Student: The target is the SOS-response repressor/protease from Pantoea, possibly just one domain of it: MEQLTDTQQRTLDFIRGYIRENGLSPTIAEIAEGMGWRSPNSAQIHVNALQQKGRLKVKRGANRGIVLTTTSFDCNNLALETAVRIMGIIEKAKCEKELWPDLRLQAAIHTEVINLMIKGVV

The starting design is a 69-residue minibinder: SRRRRADRLFFRALSPPRRRALFRVLARFARPSLRREAGATVLRNPDDPRAIDLLVEVIEQIEEDADAD

Where do they meet?

Tutor: On a mostly helical target surface, where nonpolar L78, I86, I89 and L105 lie alongside charged E81, R85 and E112. The binder approaches with helices 1, 2 and 4. All structures and binding effects here are computed estimates, which only experiments could confirm.

Student: With the starting design as the baseline, what does the binder replacement A6→L do?

Tutor: A6, in helix 1, rests against target L78 and has a backbone hydrogen bond to T82. The predicted effect is negative. The variant has no reliable pose; leucine may be too bulky for so close an approach.

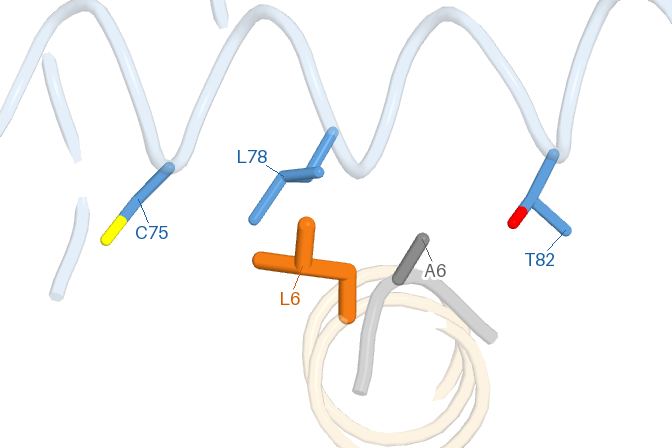
A6→L overlaid on the baseline pose near target C75, L78 and T82, with the old side chain gray, the new one orange and target residues blue. Dashes in these pictures mark polar contacts in a single prediction; the text goes by what most predictions agree on, which may be fewer bonds.

Student: What about R2→H + D7→Y?

Tutor: In helix 1, R2 touches target L78 and forms a salt bridge with E81, while D7 hydrogen-bonds to T82 and pairs with R85. Computed binding goes down. The placement is uncertain; losing complementary charges could explain the drop, but neither replacement is isolated.

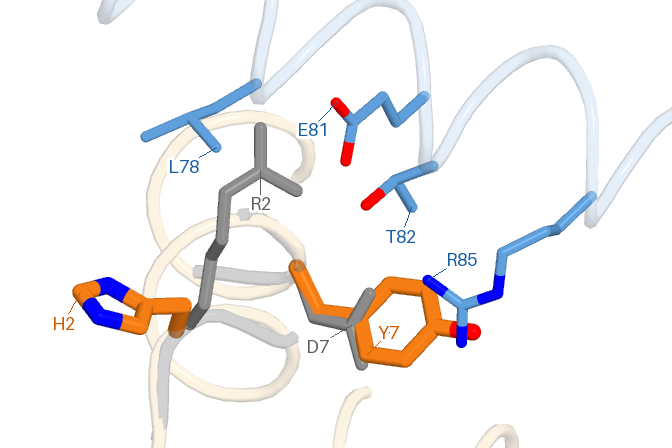
R2→H + D7→Y overlaid on the baseline pose near target L78, E81, T82 and R85.

Student: And F10→L?

Tutor: F10 extends from helix 1 onto target A79, T82, A83 and I86. The calculation disfavors the variant and leaves its pose unsettled. Leucine is also hydrophobic, but probably cannot cover this patch as the ring does.

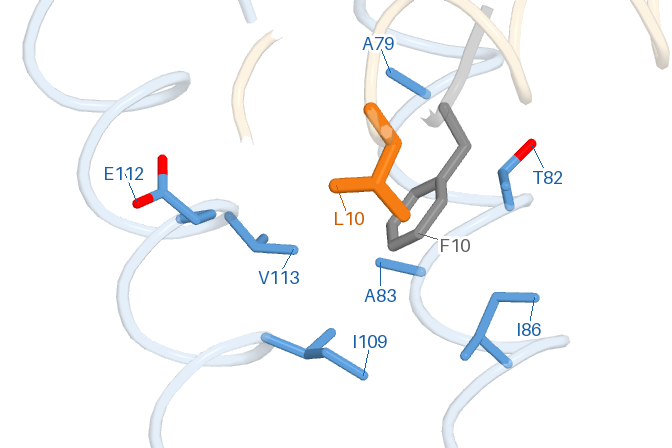
F10→L near target A79, T82, A83 and I86.

Student: How does F10→S + A13→R fare?

Tutor: F10 covers that same patch, and A13, also in helix 1, grazes target E112 and L116. This variant is much less likely to bind, by the model. No dependable pose emerges. Serine presumably leaves the patch bare, though arginine may contribute too.

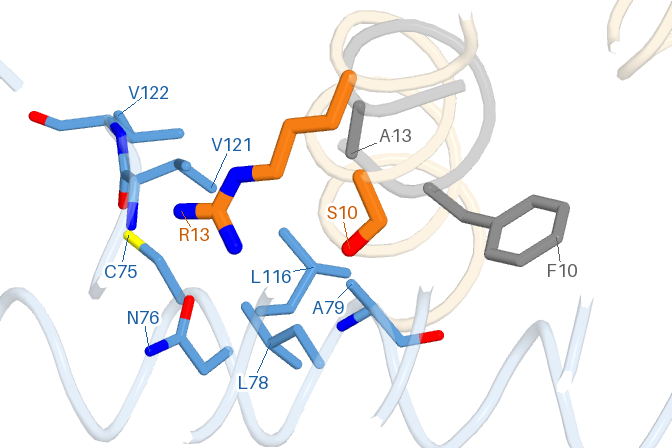
F10→S + A13→R overlaid on the baseline pose near target L78, A79 and L116.

Student: What happens with A21→S?

Tutor: A21, in helix 2, just brushes target L105. Computed binding is essentially unchanged, so the baseline stays. Serine brushes L105 too, suggesting that this edge position tolerates a small polar group.

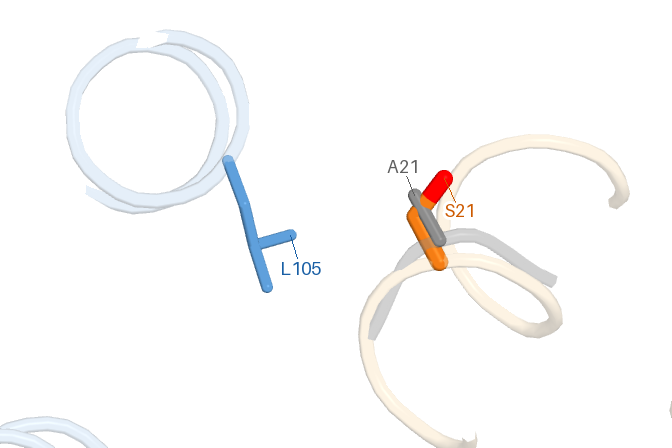
A21→S beside target L105.

Student: And F29→N?

Tutor: F29, in helix 2, lies against target I89 and A93. The predicted effect is negative. The pose is unreliable, but a small polar amide seems a poor substitute for a ring on nonpolar surface.

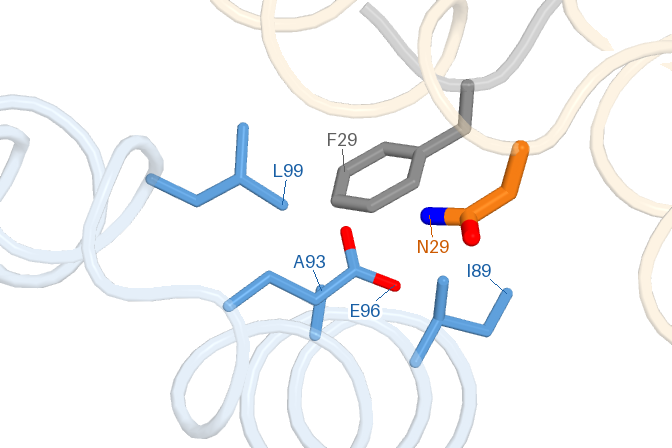
F29→N near target I89, A93, E96 and L99.

Student: What about A6→I + F29→Y?

Tutor: A6 sits close to target L78 and T82, and F29 covers I89 and A93. The pair is disfavored by the calculation, with no clear placement. Isoleucine might crowd position 6, as leucine may, so tyrosine cannot be judged separately.

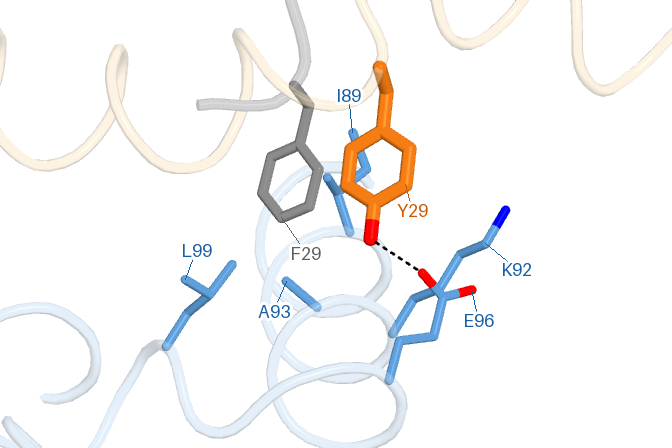
F29→Y near target I89, K92 and A93.

Student: How about D7→R + L9→K?

Tutor: D7 bonds to target T82 and R85, while L9, also in helix 1, contacts C75 and L78. Computed binding goes down sharply. The model cannot place the variant reliably. Arginine could repel R85, and lysine brings charge to a nonpolar contact; either may contribute.

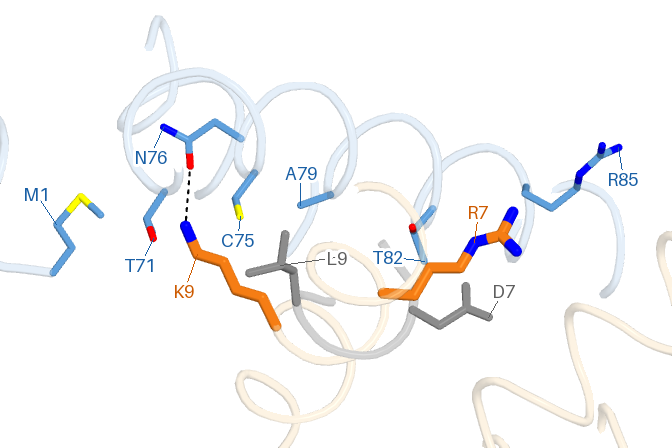
D7→R + L9→K near target C75, T82 and R85.

Student: What does E63→L do?

Tutor: E63, in helix 4, forms a salt bridge with target R85. By the model, the variant is less likely to bind. Its pose is uncertain, but leucine cannot pair with arginine, which likely accounts for the loss.

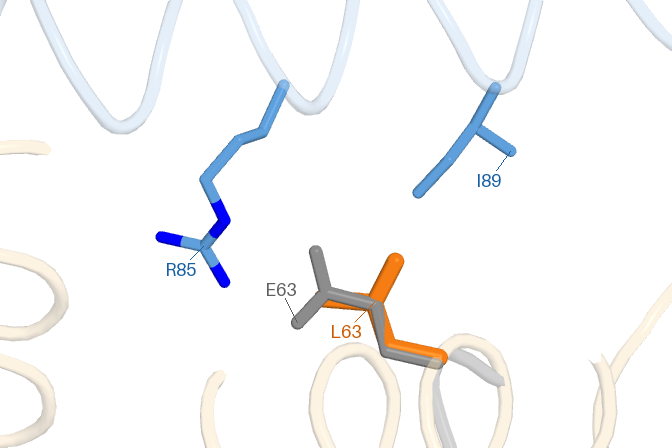
E63→L overlaid on the baseline pose near target R85 and I89.

Student: And V25→F?

Tutor: V25, in helix 2, touches target L105. The predicted effect is positive, and this variant becomes the baseline. F25 keeps L105 and reaches I90 and P101, although binder L22 loses target I109. The ring probably fills nonpolar space that valine cannot reach.

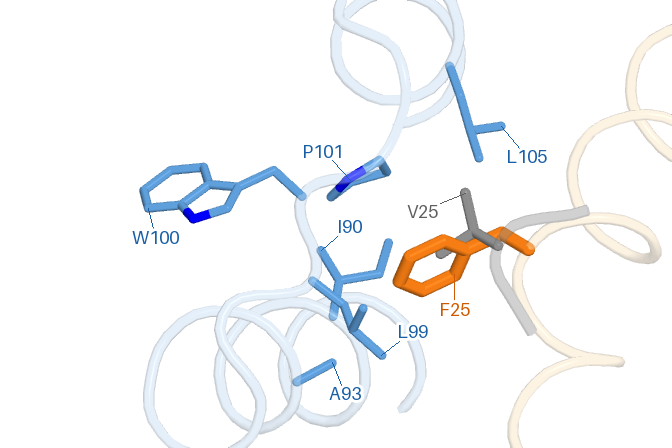
V25→F among target I90, W100, P101 and L105.

Student: What about R12→N?

Tutor: R12, in helix 1, has no lasting contact with the target. The predicted effect is neutral, and the baseline stays. N12 skims target G23, L24 and S25, while binder R18 loses its salt bridge to E112. Position 12 appears peripheral.

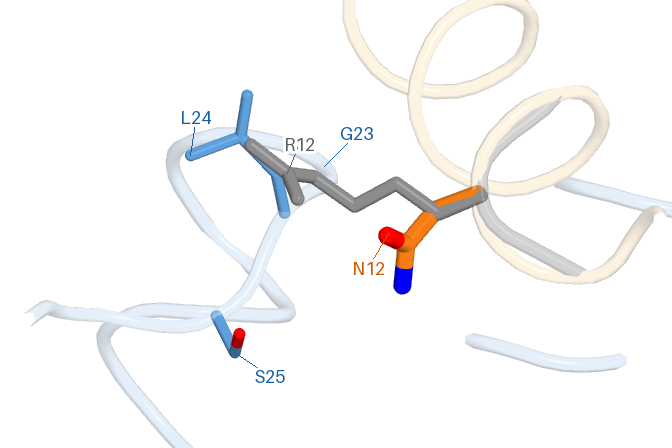
R12→N near target G23, L24 and S25, with the baseline binder overlaid on the variant's pose.

Student: How does R3→Y + F10→W fare?

Tutor: R3, in helix 1, lies against the like-charged target R85, and F10 covers the patch around A79 and A83. The calculation strongly disfavors this pair and finds no trustworthy pose. Either new ring might fit poorly; this variant cannot distinguish them.

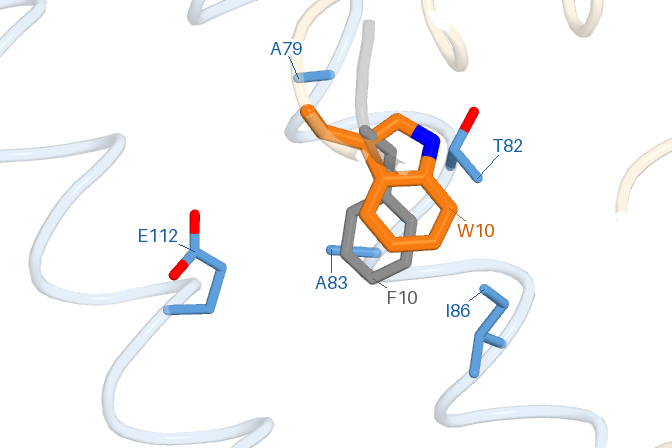
F10→W overlaid on the baseline pose near target A79, T82, A83 and I86.

Student: And L9→K alone?

Tutor: L9 contacts target C75 and L78. Computed binding goes down. K9 hydrogen-bonds to target N76 instead, R3 takes over the E81 salt bridge from R2, and A13 meets E112. Binder A6 and D7 lose their backbone hydrogen bonds to T82. Helix 1 seems to shift without its hydrophobic contact, and the new interactions apparently do not compensate.

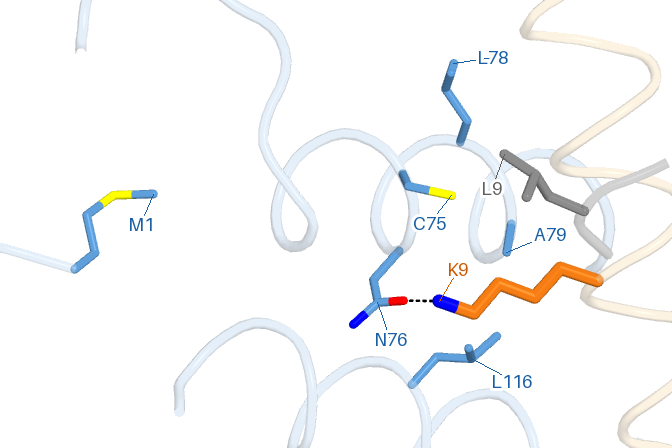
L9→K near target C75, N76 and L78.

Student: What about F10→W alone?

Tutor: F10 sits on target A79, T82, A83 and I86. The predicted effect is strongly negative, again without a dependable pose. Tryptophan is probably too large here, and this replacement could by itself account for the drop seen alongside R3→Y.

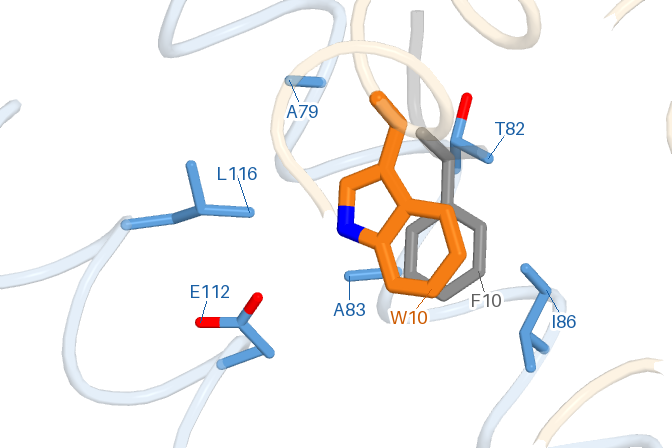
F10→W near target A79, T82, A83 and I86.

Student: And F10→I?

Tutor: The same F10 contacts are at stake. The model makes this variant far less likely to bind and leaves its placement unresolved. Isoleucine branches near the backbone and lacks a flat face. Taken together, the position 10 variants suggest that shape matters as well as hydrophobicity.

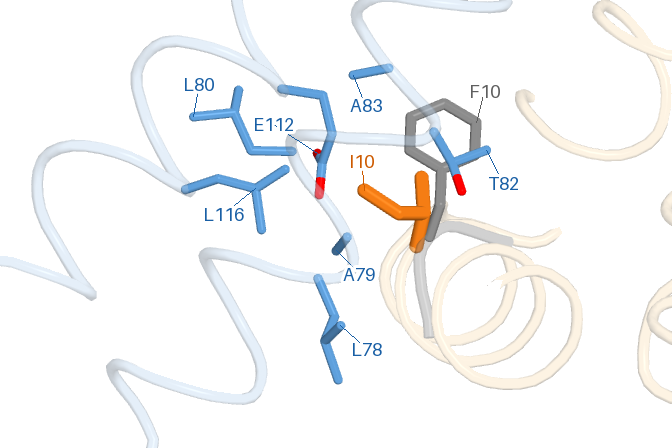
F10→I overlaid on the baseline pose near target A79, T82 and A83.

Student: What does R3→Q + R18→T do?

Tutor: R3 lies against target R85; R18, in helix 2, touches A108 and pairs with E112. Computed binding goes up, and both replacements join F25 in the baseline. Q3 still touches R85, and T18 keeps A108 without the salt bridge. Binder F25 gains target A93, while F11 loses I86. Relieving repulsion with R85 is a plausible reason, but neither replacement can take the credit alone.

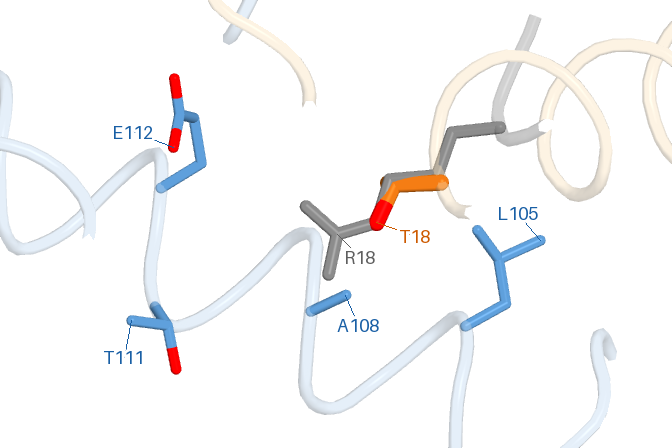
R18→T near target L105, A108 and E112.

Student: And L54→E?

Tutor: L54, in helix 4, makes no sustained target contact. The variant is favored by the calculation and becomes the baseline. E54 also stays clear of the target. Elsewhere, binder F10 gains L116, F11 regains I86 and A13 settles against E112, while L22 loses I86. The effect seems indirect, and the contacts do not reveal its cause.

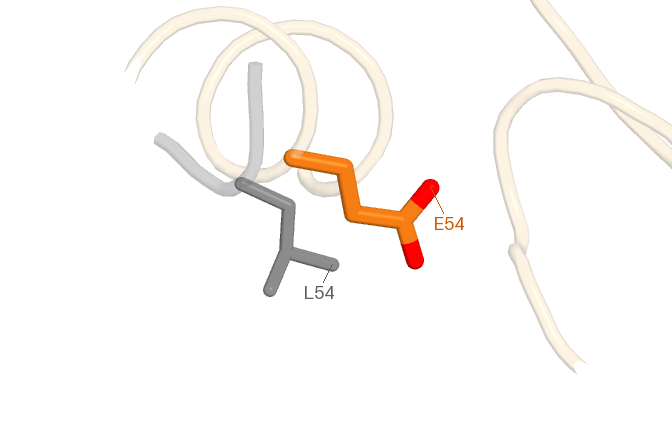
L54→E, with no target residue close enough to be drawn.

Student: Which design comes out best overall?

Tutor: The one carrying R3→Q + R18→T + V25→F + L54→E. It has a confidently modelled interface and is predicted to be much more likely to bind than the start.

Its sequence is: SRQRRADRLFFRALSPPTRRALFRFLARFARPSLRREAGATVLRNPDDPRAIDELVEVIEQIEEDADAD

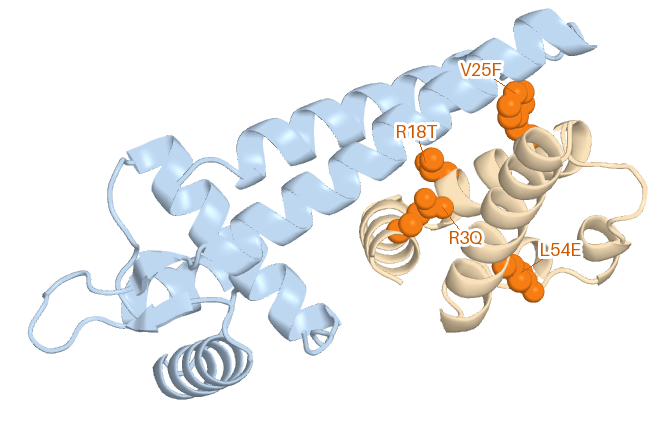
The final complex, with the target pale blue, the binder pale orange and side chains that differ from the start as orange spheres.

Student: So what does this target want from a binder?

Tutor: The predictions favor well-fitted hydrophobic side chains: binder F10 on target A79, T82, A83 and I86; L9 on C75 and L78; F25 among I90, P101 and L105; and F29 on I89 and A93. They favor a small residue at binder position 6 and an acidic E63 facing target R85. D7 and R2 pair with target R85 and E81, though neither is replaced alone. Q3 and T18 are supported only as a pair, and E54 helps for unclear reasons.

The calculations argue against leucine, isoleucine or tryptophan at binder position 10, bulk at 6, lysine at 9, asparagine at 29 and leucine at 63. Extra positive charge facing target R85 also looks unfavorable, though that inference rests on combined replacements.